Mutating a minibinder against ribosomal protein bL25

The target is large ribosomal subunit protein bL25 from Pseudomonadota.

Target sequence: MSLVLNATKRDDMGKGASRRLRHAKKLPAVVYGGTREAVSITLEQKDVQHELPSEDFYSQVLSLNIDGSKEDVLLRDIQHHPYKQEVLHMDFIRVDAKQVVHVHTPLHFVGEENSPGIKQEGGVVSHIVNEVEMECLPKNIPQFIEVDLSEMHVGDIIHLTDLNLPEGVEVLALKQGEEHDTAVCSMHARKGGGDEEEETAEVAADEAEGSEEES

Starting binder sequence: QNYSSYYDQYYEIKMQIYKEDMEMYEEDYEDVKEAIEEGYDSEEAREDAEYFKIMAKLFRELYEEVKRARQ

In silico complex, binder last:
């Protein structure tokens, strides 16, 4: 299912236009790419805020309805307000069915509560990355990649090469070489609540007479 | 080179948008700063001044990033 955003072309530019746009609870965006000119548009802040919780907004082809004319696009960049629930600016790139695109695909970690590392070994999972940049044709864009943790043990690490990818999808980092096969998640032994004030007392007392560090 | 004249338009639009917002917040910052100096010094005015200053800096940095990427 394709998400639809309604937009209008933006013809009014400058500081005063920006004030009017912000006061009207709208935000500026740009559509570029393909064999067409870049277009400046405006979006309703409410419409964008409604879509922000959806993973598909970031990972799937969207339909922009610009003054009644629809275009297929991908969200390329988003600028968030540093402390308010507000989007400041967005970039959309036009998609062509015959050209590969780069997308950030979310990872869904499943089965960790059933893993022997959690149930039997007192392990803790660290999700090192929550998304991976993929290269594929628009028709092959996965909604997410499922990472099955149900057989993980303490000390296990899942790497990019361990991901179960759909046909036609490649991990962008792995195209740069084997050394870019980074960890996606790991399971390690749970640190107890116990602390260790393990320093030679004279060292801590002399130069770092400060708090005792737990380790 | 994969860039085209259409990508140059993309950068122009982004730079214009960021510049507009930068100038808007810089003006707001100077206005509230002047009001504080004239005696309208309140916690709300100080919070507004800090907010406008941060936003102006954010958009200045975004503008400069696009400018660098454009070459």
């Amino acid at each position: 299912m394709s998400l639809v955003l309604n937009a209008t072309k933006r013809d009014d530019m400058g500081k005063g236009a920006s004030r009017r746009l912000r006061h009207a609870k709208k935000l500026p965006a740009v559509v570029y790419g393909g064999t067409r000119e870049a277009v400046s548009i405006t979006l309703e802040q409410k419409d964008v805020q409604h879509e922000l919780p959806s993973e598909d907004f970031y990972s799937q082809v969207l339909s922009l309805n610009i003054d009644g004319s629809k275009e297929d696009v991908l969200l390329r960049d988003i600028q968030h307000h540093p402390y308010k629930q507000e989007v400041l600016h967005m970039d959309f790139i036009r998609v062509d069915a015959k050209q590969v695109v780069h997308v950030h695909t979310p990872l869904h970690f499943v089965g960790e509560e059933n893993s022997p590392g959690i149930k039997q070994e007192g392990g803790v999972v660290s999700h090192i990355v929550n998304e991976v940049e993929m290269e594929c044709l628009p028709k092959n864009i996965p909604q997410f990649i499922e990472v099955d943790l149900s057989e993980m043990h303490v000390g296990d690490i899942i790497h990019l090469t361990d991901l179960n990818l759909p046909e036609g999808v490649e991990v962008l980092a792995l195209k740069q070489g084997e050394e870019h096969d980074t960890a996606v998640c790991s399971m390690h032994a749970r640190k107890g609540g116990g602390d260790e004030e393990e320093e030679t007392a004279e060292v801590a007392a002399d130069e770092a007479e400060g708090s005792e560090e737990e380790s | 080179q994969n860039y085209s004249s259409y990508y140059d338009q993309y950068y122009e639009i982004k730079m214009q948008i960021y510049k507009e917002d930068m100038e808007m917040y810089e003006e707001d910052y100077e206005d509230v700063k002047e009001a504080i100096e004239e005696g309208y010094d309140s916690e709300e005015a100080r919070e507004d001044a800090e907010y406008f200053k941060i936003m102006a800096k954010l958009f200045r940095e975004l503008y400069e990033e696009v400018k660098r990427a454009r070459q």

All structures and binding effects here are computed, not measured.

Q: Binder Q9 touches target E37 and A38, I17 lies against target P28 and H89, and F59 rests on target L88. Is there any binding benefit from Q9→N/I17→Y/F59→W?

A: None; it is a predicted liability. N9 and W59 keep their partners, and Y17 adds hydrogen bonds to target A29, S40 and I41. However, binder K14 leaves target H89 and L62 leaves target Q79, so the larger rings may disturb the surrounding fit.

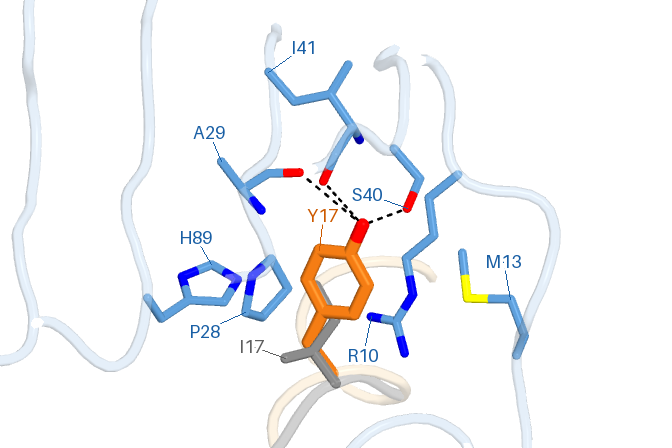
I17→Y near target P28, A29, S40 and H89, with the old side chain gray, the new one orange and target residues blue. The close-ups each come from a single predicted structure, whose polar contacts are dashed; a bond that most other predictions lack is treated as absent in the text.

Q: Binder D21 hydrogen-bonds to target S18 and forms a salt bridge with target R22, while F59 meets target L88. Would D21→H/F59→I be a stronger or weaker candidate?

A: Neither; it is predicted to be about equivalent, and the parent sequence stays. H21 trades the salt bridge for contacts with target P28 and L88, while I59 loses steady contact. Gains and losses may cancel.

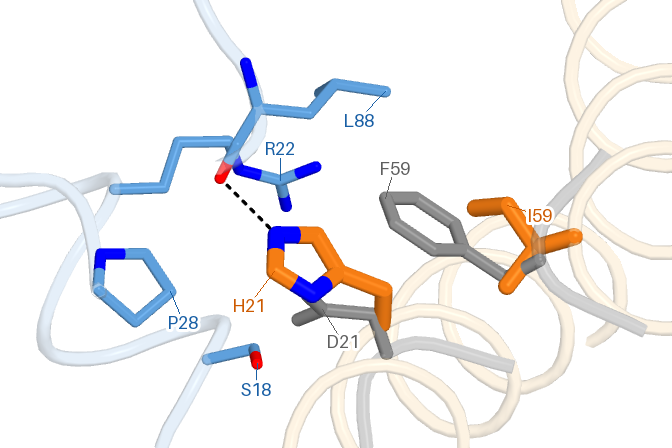
D21→H/F59→I with target S18, R22, P28 and L88.

Q: Binder Y10 touches target V30, Y32 and D91, I13 covers target V30 and A38 through S40, and M24 meets target S18 and R19. With Y10→A/I13→R/M24→F, would the binder hold on more firmly?

A: No, far less firmly in the prediction, which yields no reliable bound structure. Removing a ring and placing a charge beside nonpolar target V30 plausibly spoil the packing.

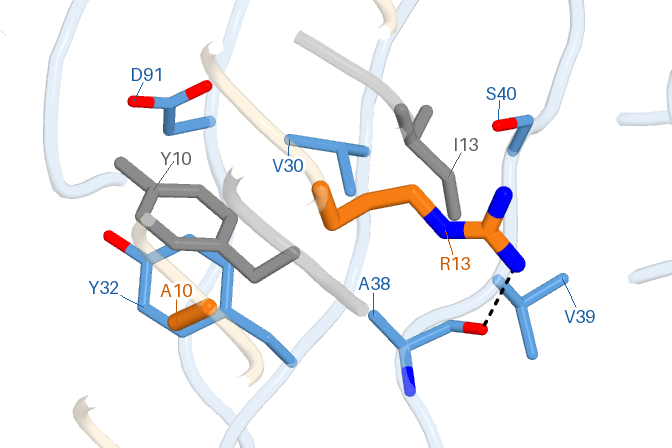
Y10→A/I13→R with target V30, Y32, A38 and D91.

Q: Binder Y7 contacts target Y32, Y18 packs and hydrogen-bonds with target H89, and D28 pairs with target R19. Is Y7→L/Y18→S/D28→W a stronger binder than the parent sequence?

A: No, it is computed to be much weaker. Its placement is uncertain, but giving up two aromatic contacts and a salt bridge together is a likely cause.

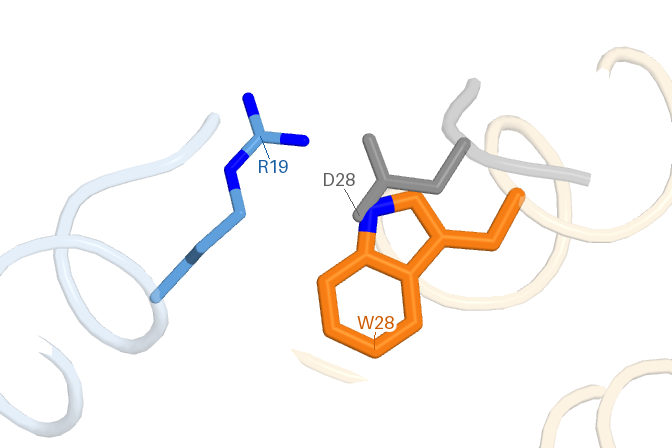
D28→W beside target R19.

Q: Binder I17 sits on target P28 and H89, and D28 offsets the charge of target R19. Does I17→K/D28→M bring any benefit?

A: None; it is a large predicted liability, with no dependable model of the complex. Lysine may be costly to bury against proline, and methionine cannot form a salt bridge.

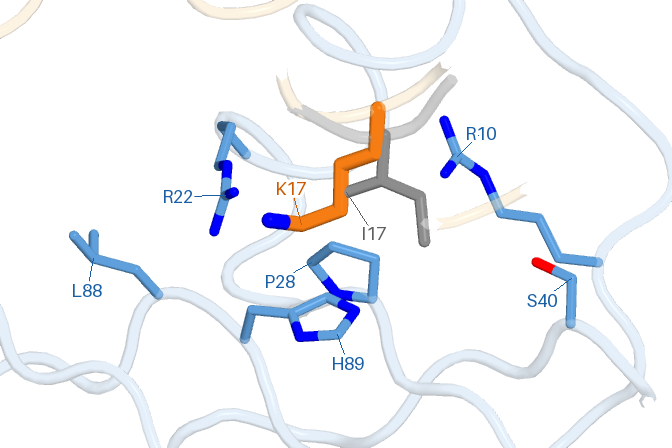
I17→K laid onto the parent's pose, near target R10, R22, P28 and H89.

Q: Binder Y18 contacts target H89, while D21 and D28 pair with target R22 and R19. Would Y18→T/D21→Q/D28→S make a stronger or weaker candidate?

A: Far weaker, the prediction suggests. No clear binding position emerges; neutralizing two acids probably removes attraction to the target's arginine-bearing helix.

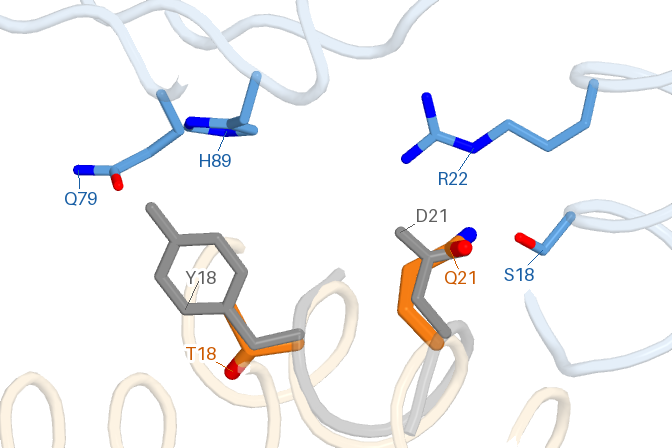
Y18→T/D21→Q laid onto the parent's pose, with target S18, R22, Q79 and H89.

Q: Binder A49 has no steady target contact, while Y51 lies against target H81, Y83 and K84, hydrogen-bonding to the histidine. Would A49→K/Y51→E give a firmer hold?

A: Yes, a much firmer predicted hold, and this mutant becomes the parent sequence. E51 retains the hydrogen bond and adds a salt bridge to target K84. K49 stays off the target, and binder K14 exchanges target H89 for a salt bridge with target D77. An acid beside the target's lysine is a plausible explanation, though neither mutation is tested alone.

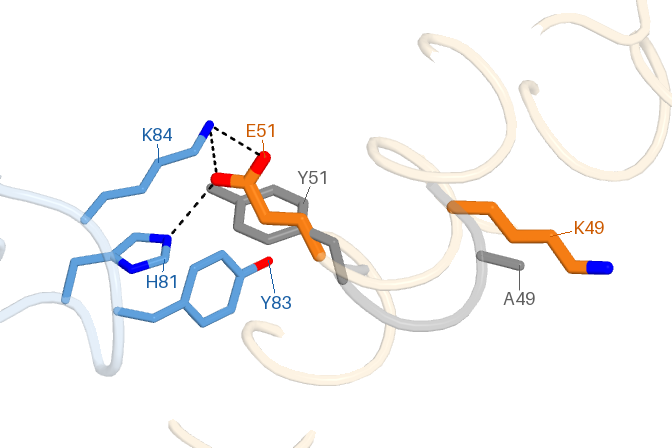
A49→K/Y51→E with target H81, Y83 and K84.

Q: Binder D28 pairs with target R19, whereas D31 and A45 make no lasting target contact. Is anything gained from D28→E/D31→E/A45→E?

A: No, it is a predicted liability. Both E28 and E31 form salt bridges to target R19, and E45 remains unengaged. These contacts do not explain the decline.

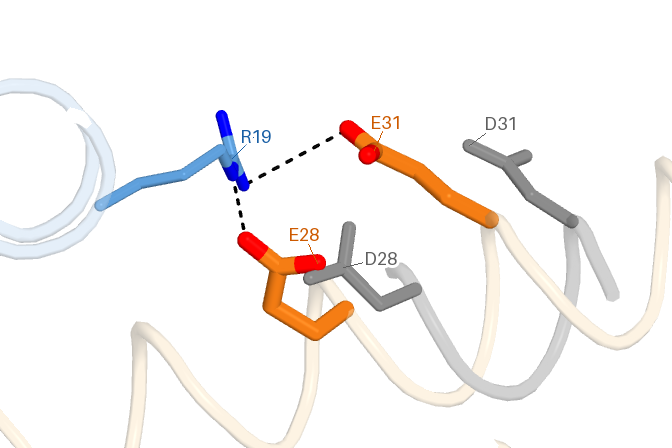
D28→E/D31→E beside target R19.

Q: Binder Y18 leans on target H89, and D28 pairs with target R19. Does Y18→W/D28→E bind more strongly than the parent sequence?

A: No, its modelled binding is far weaker. W18 additionally reaches target Q79 and E28 keeps the salt bridge, but binder K14 loses target D77, and E20 and M24 lose target S18. The larger side chains may nudge the helix out of place.

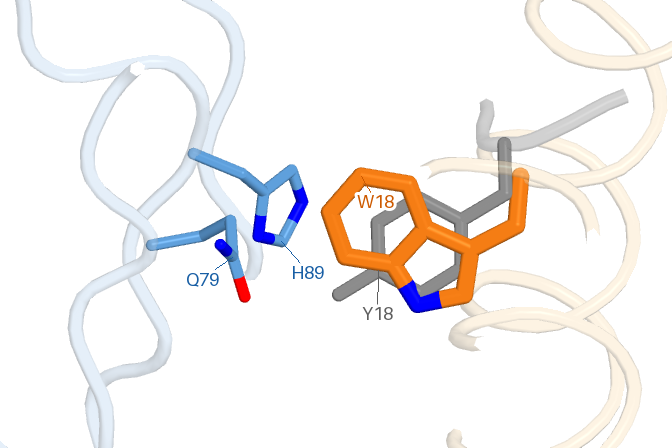
Y18→W with target Q79 and H89.

Q: Binder Y3 grazes target G34 and T35, M24 lies across target S18 and R19, and L58 meets target P82. Would Y3→I/M24→Q/L58→A be stronger or weaker?

A: Much weaker, by prediction. I3 loses contact, A58 only brushes target P82, and Q24 shifts to target K15 and G16. Binder E20 and D21 also let go of target S18. Thinner nonpolar packing on both binder helices may be responsible.

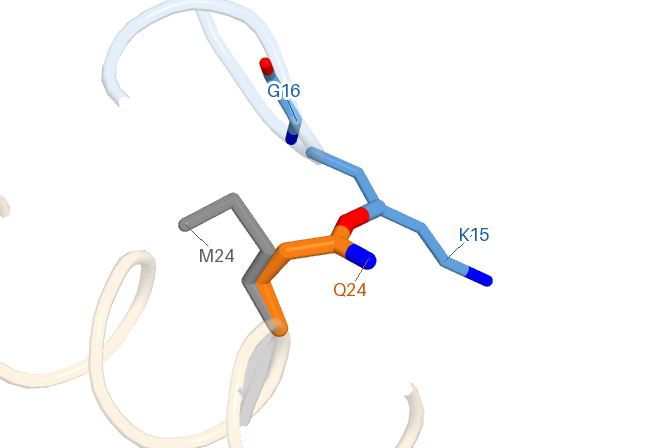
M24→Q near target K15 and G16, with the old binder laid onto the new pose.

Q: Binder Q9 touches target E37 and hydrogen-bonds to the backbone of target A38, while L58 rests on target P82. With Q9→Y/L58→M, would the grip be firmer?

A: No, it is expected to be far looser. Y9 and M58 preserve the packing partners, but the backbone hydrogen bond disappears, which may account for part of the loss.

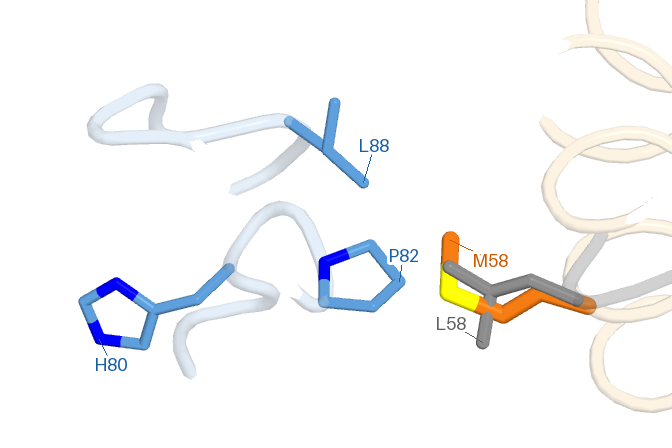
L58→M with target H80, P82 and L88.

Q: Binder Q9 engages target E37 and A38, I17 covers target P28 and H89, and E23 skims target K15. Is Q9→M/I17→M/E23→K stronger than the parent sequence?

A: No, it is predicted to be far weaker. M17 keeps its partners, but M9 touches target A38 without the hydrogen bond, and K23 has no stable contact. The missing bond and a positive charge near target K15 could both hurt.

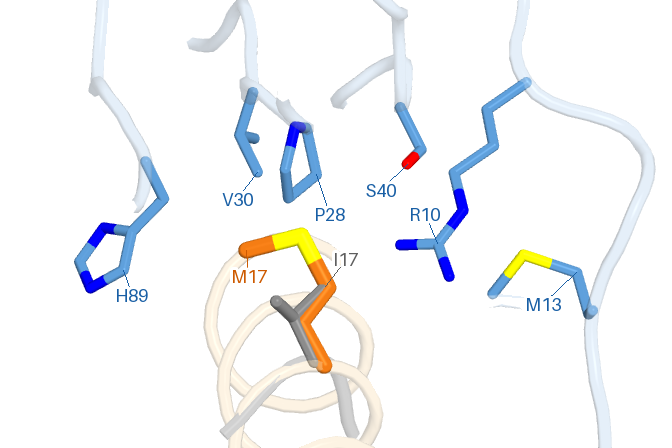
I17→M with target P28, V30, S40 and H89.

Q: Binder Y18 sits against target H89, and E27 forms salt bridges with target K15 and R19. Is there any benefit from Y18→L/E27→Q?

A: None; computed binding declines. L18 still touches target H89, but Q27 loses both salt bridges, a likely cost. Binder E51 also loses its hydrogen bond to target H81.

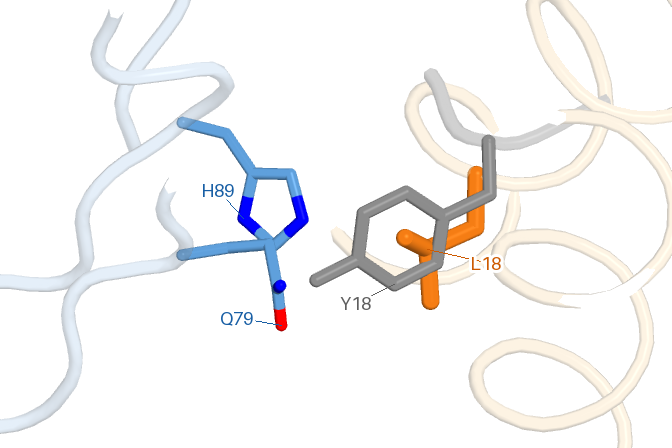
Y18→L with target Q79 and H89.

Q: Binder I13 nestles against target V30, A38 and S40, and M24 against target S18 and R19. Would I13→Q/M24→Q be a stronger or weaker candidate?

A: Far weaker, as modelled. Q13 hydrogen-bonds to target A38 and S40 but leaves target V30, and Q24 moves to target G16. Binder Q9 and D21 lose their hydrogen bonds. The new polar contacts seem a poor substitute for hydrophobic packing.

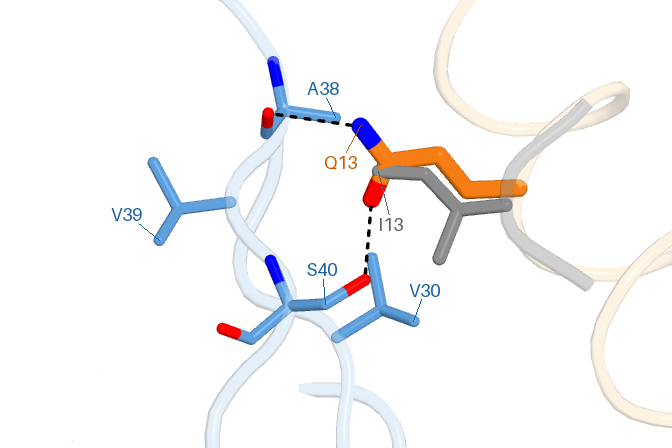
I13→Q with target V30, A38, V39 and S40.

Q: Binder Y10 covers target V30 and Y32 and hydrogen-bonds to target D91, Y18 meets target H89, and D21 engages target S18 and R22. Would Y10→M/Y18→F/D21→E hold the target more firmly?

A: Yes, more firmly by prediction, and it becomes the parent sequence. M10 keeps target V30 and Y32, F18 keeps target H89, and E21 pairs with target R22, although the hydrogen bonds to target D91 and S18 go. Binder K14 leaves target D77 and settles against target V30 and H89. Better nonpolar packing may outweigh the lost bonds, but no single mutation can be credited.

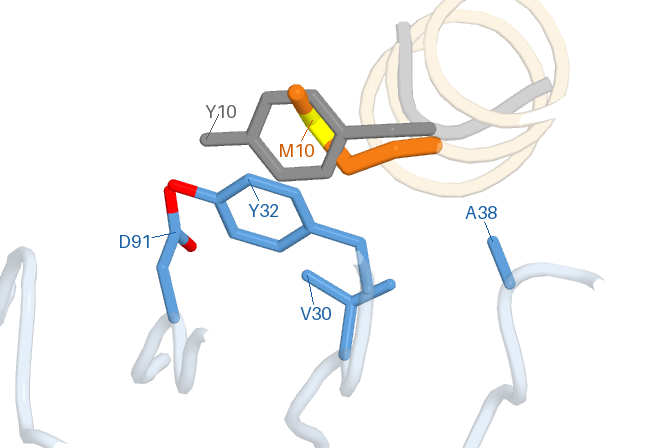
Y10→M with target V30, Y32, A38 and D91.

The best design overall carries Y10→M/Y18→F/D21→E/A49→K/Y51→E and is predicted to bind far better than the start, with a confidently modelled interface.

Final sequence: QNYSSYYDQMYEIKMQIFKEEMEMYEEDYEDVKEAIEEGYDSEEAREDKEEFKIMAKLFRELYEEVKRARQ

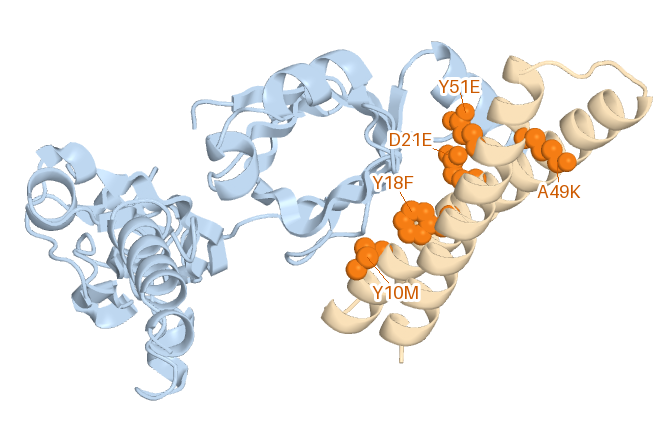
The final complex, with the target pale blue, the binder pale orange and side chains that differ from the start as orange spheres.

Q: What does this target want from a binder?

A: Every mutant combines changes, so preferences at single positions are inferences. The predictions favor a nonpolar center, with binder M10, I13, I17 and F18 covering target P28, V30, Y32 and H89. Alongside it, binder Q9 hydrogen-bonds to the backbone of target A38, and K14 pairs with target D91. On the second helix, hydrophobic binder M55, L58 and F59 cover target P82 and L88.

They also favor acids facing the target's positive charges: binder E20 at target R10, E21 at target R22, E27 at target K15 and R19, D28 at target R19, and E51 at target K84.

They disfavor mutants that put polar or charged side chains at binder positions 13 and 17, replace Q9 or M24, remove the acid at 27 or 28, or put tryptophan or a small residue at 18. Extra hydrogen bonds or salt bridges do not by themselves ensure better predicted binding, especially when existing contacts are displaced.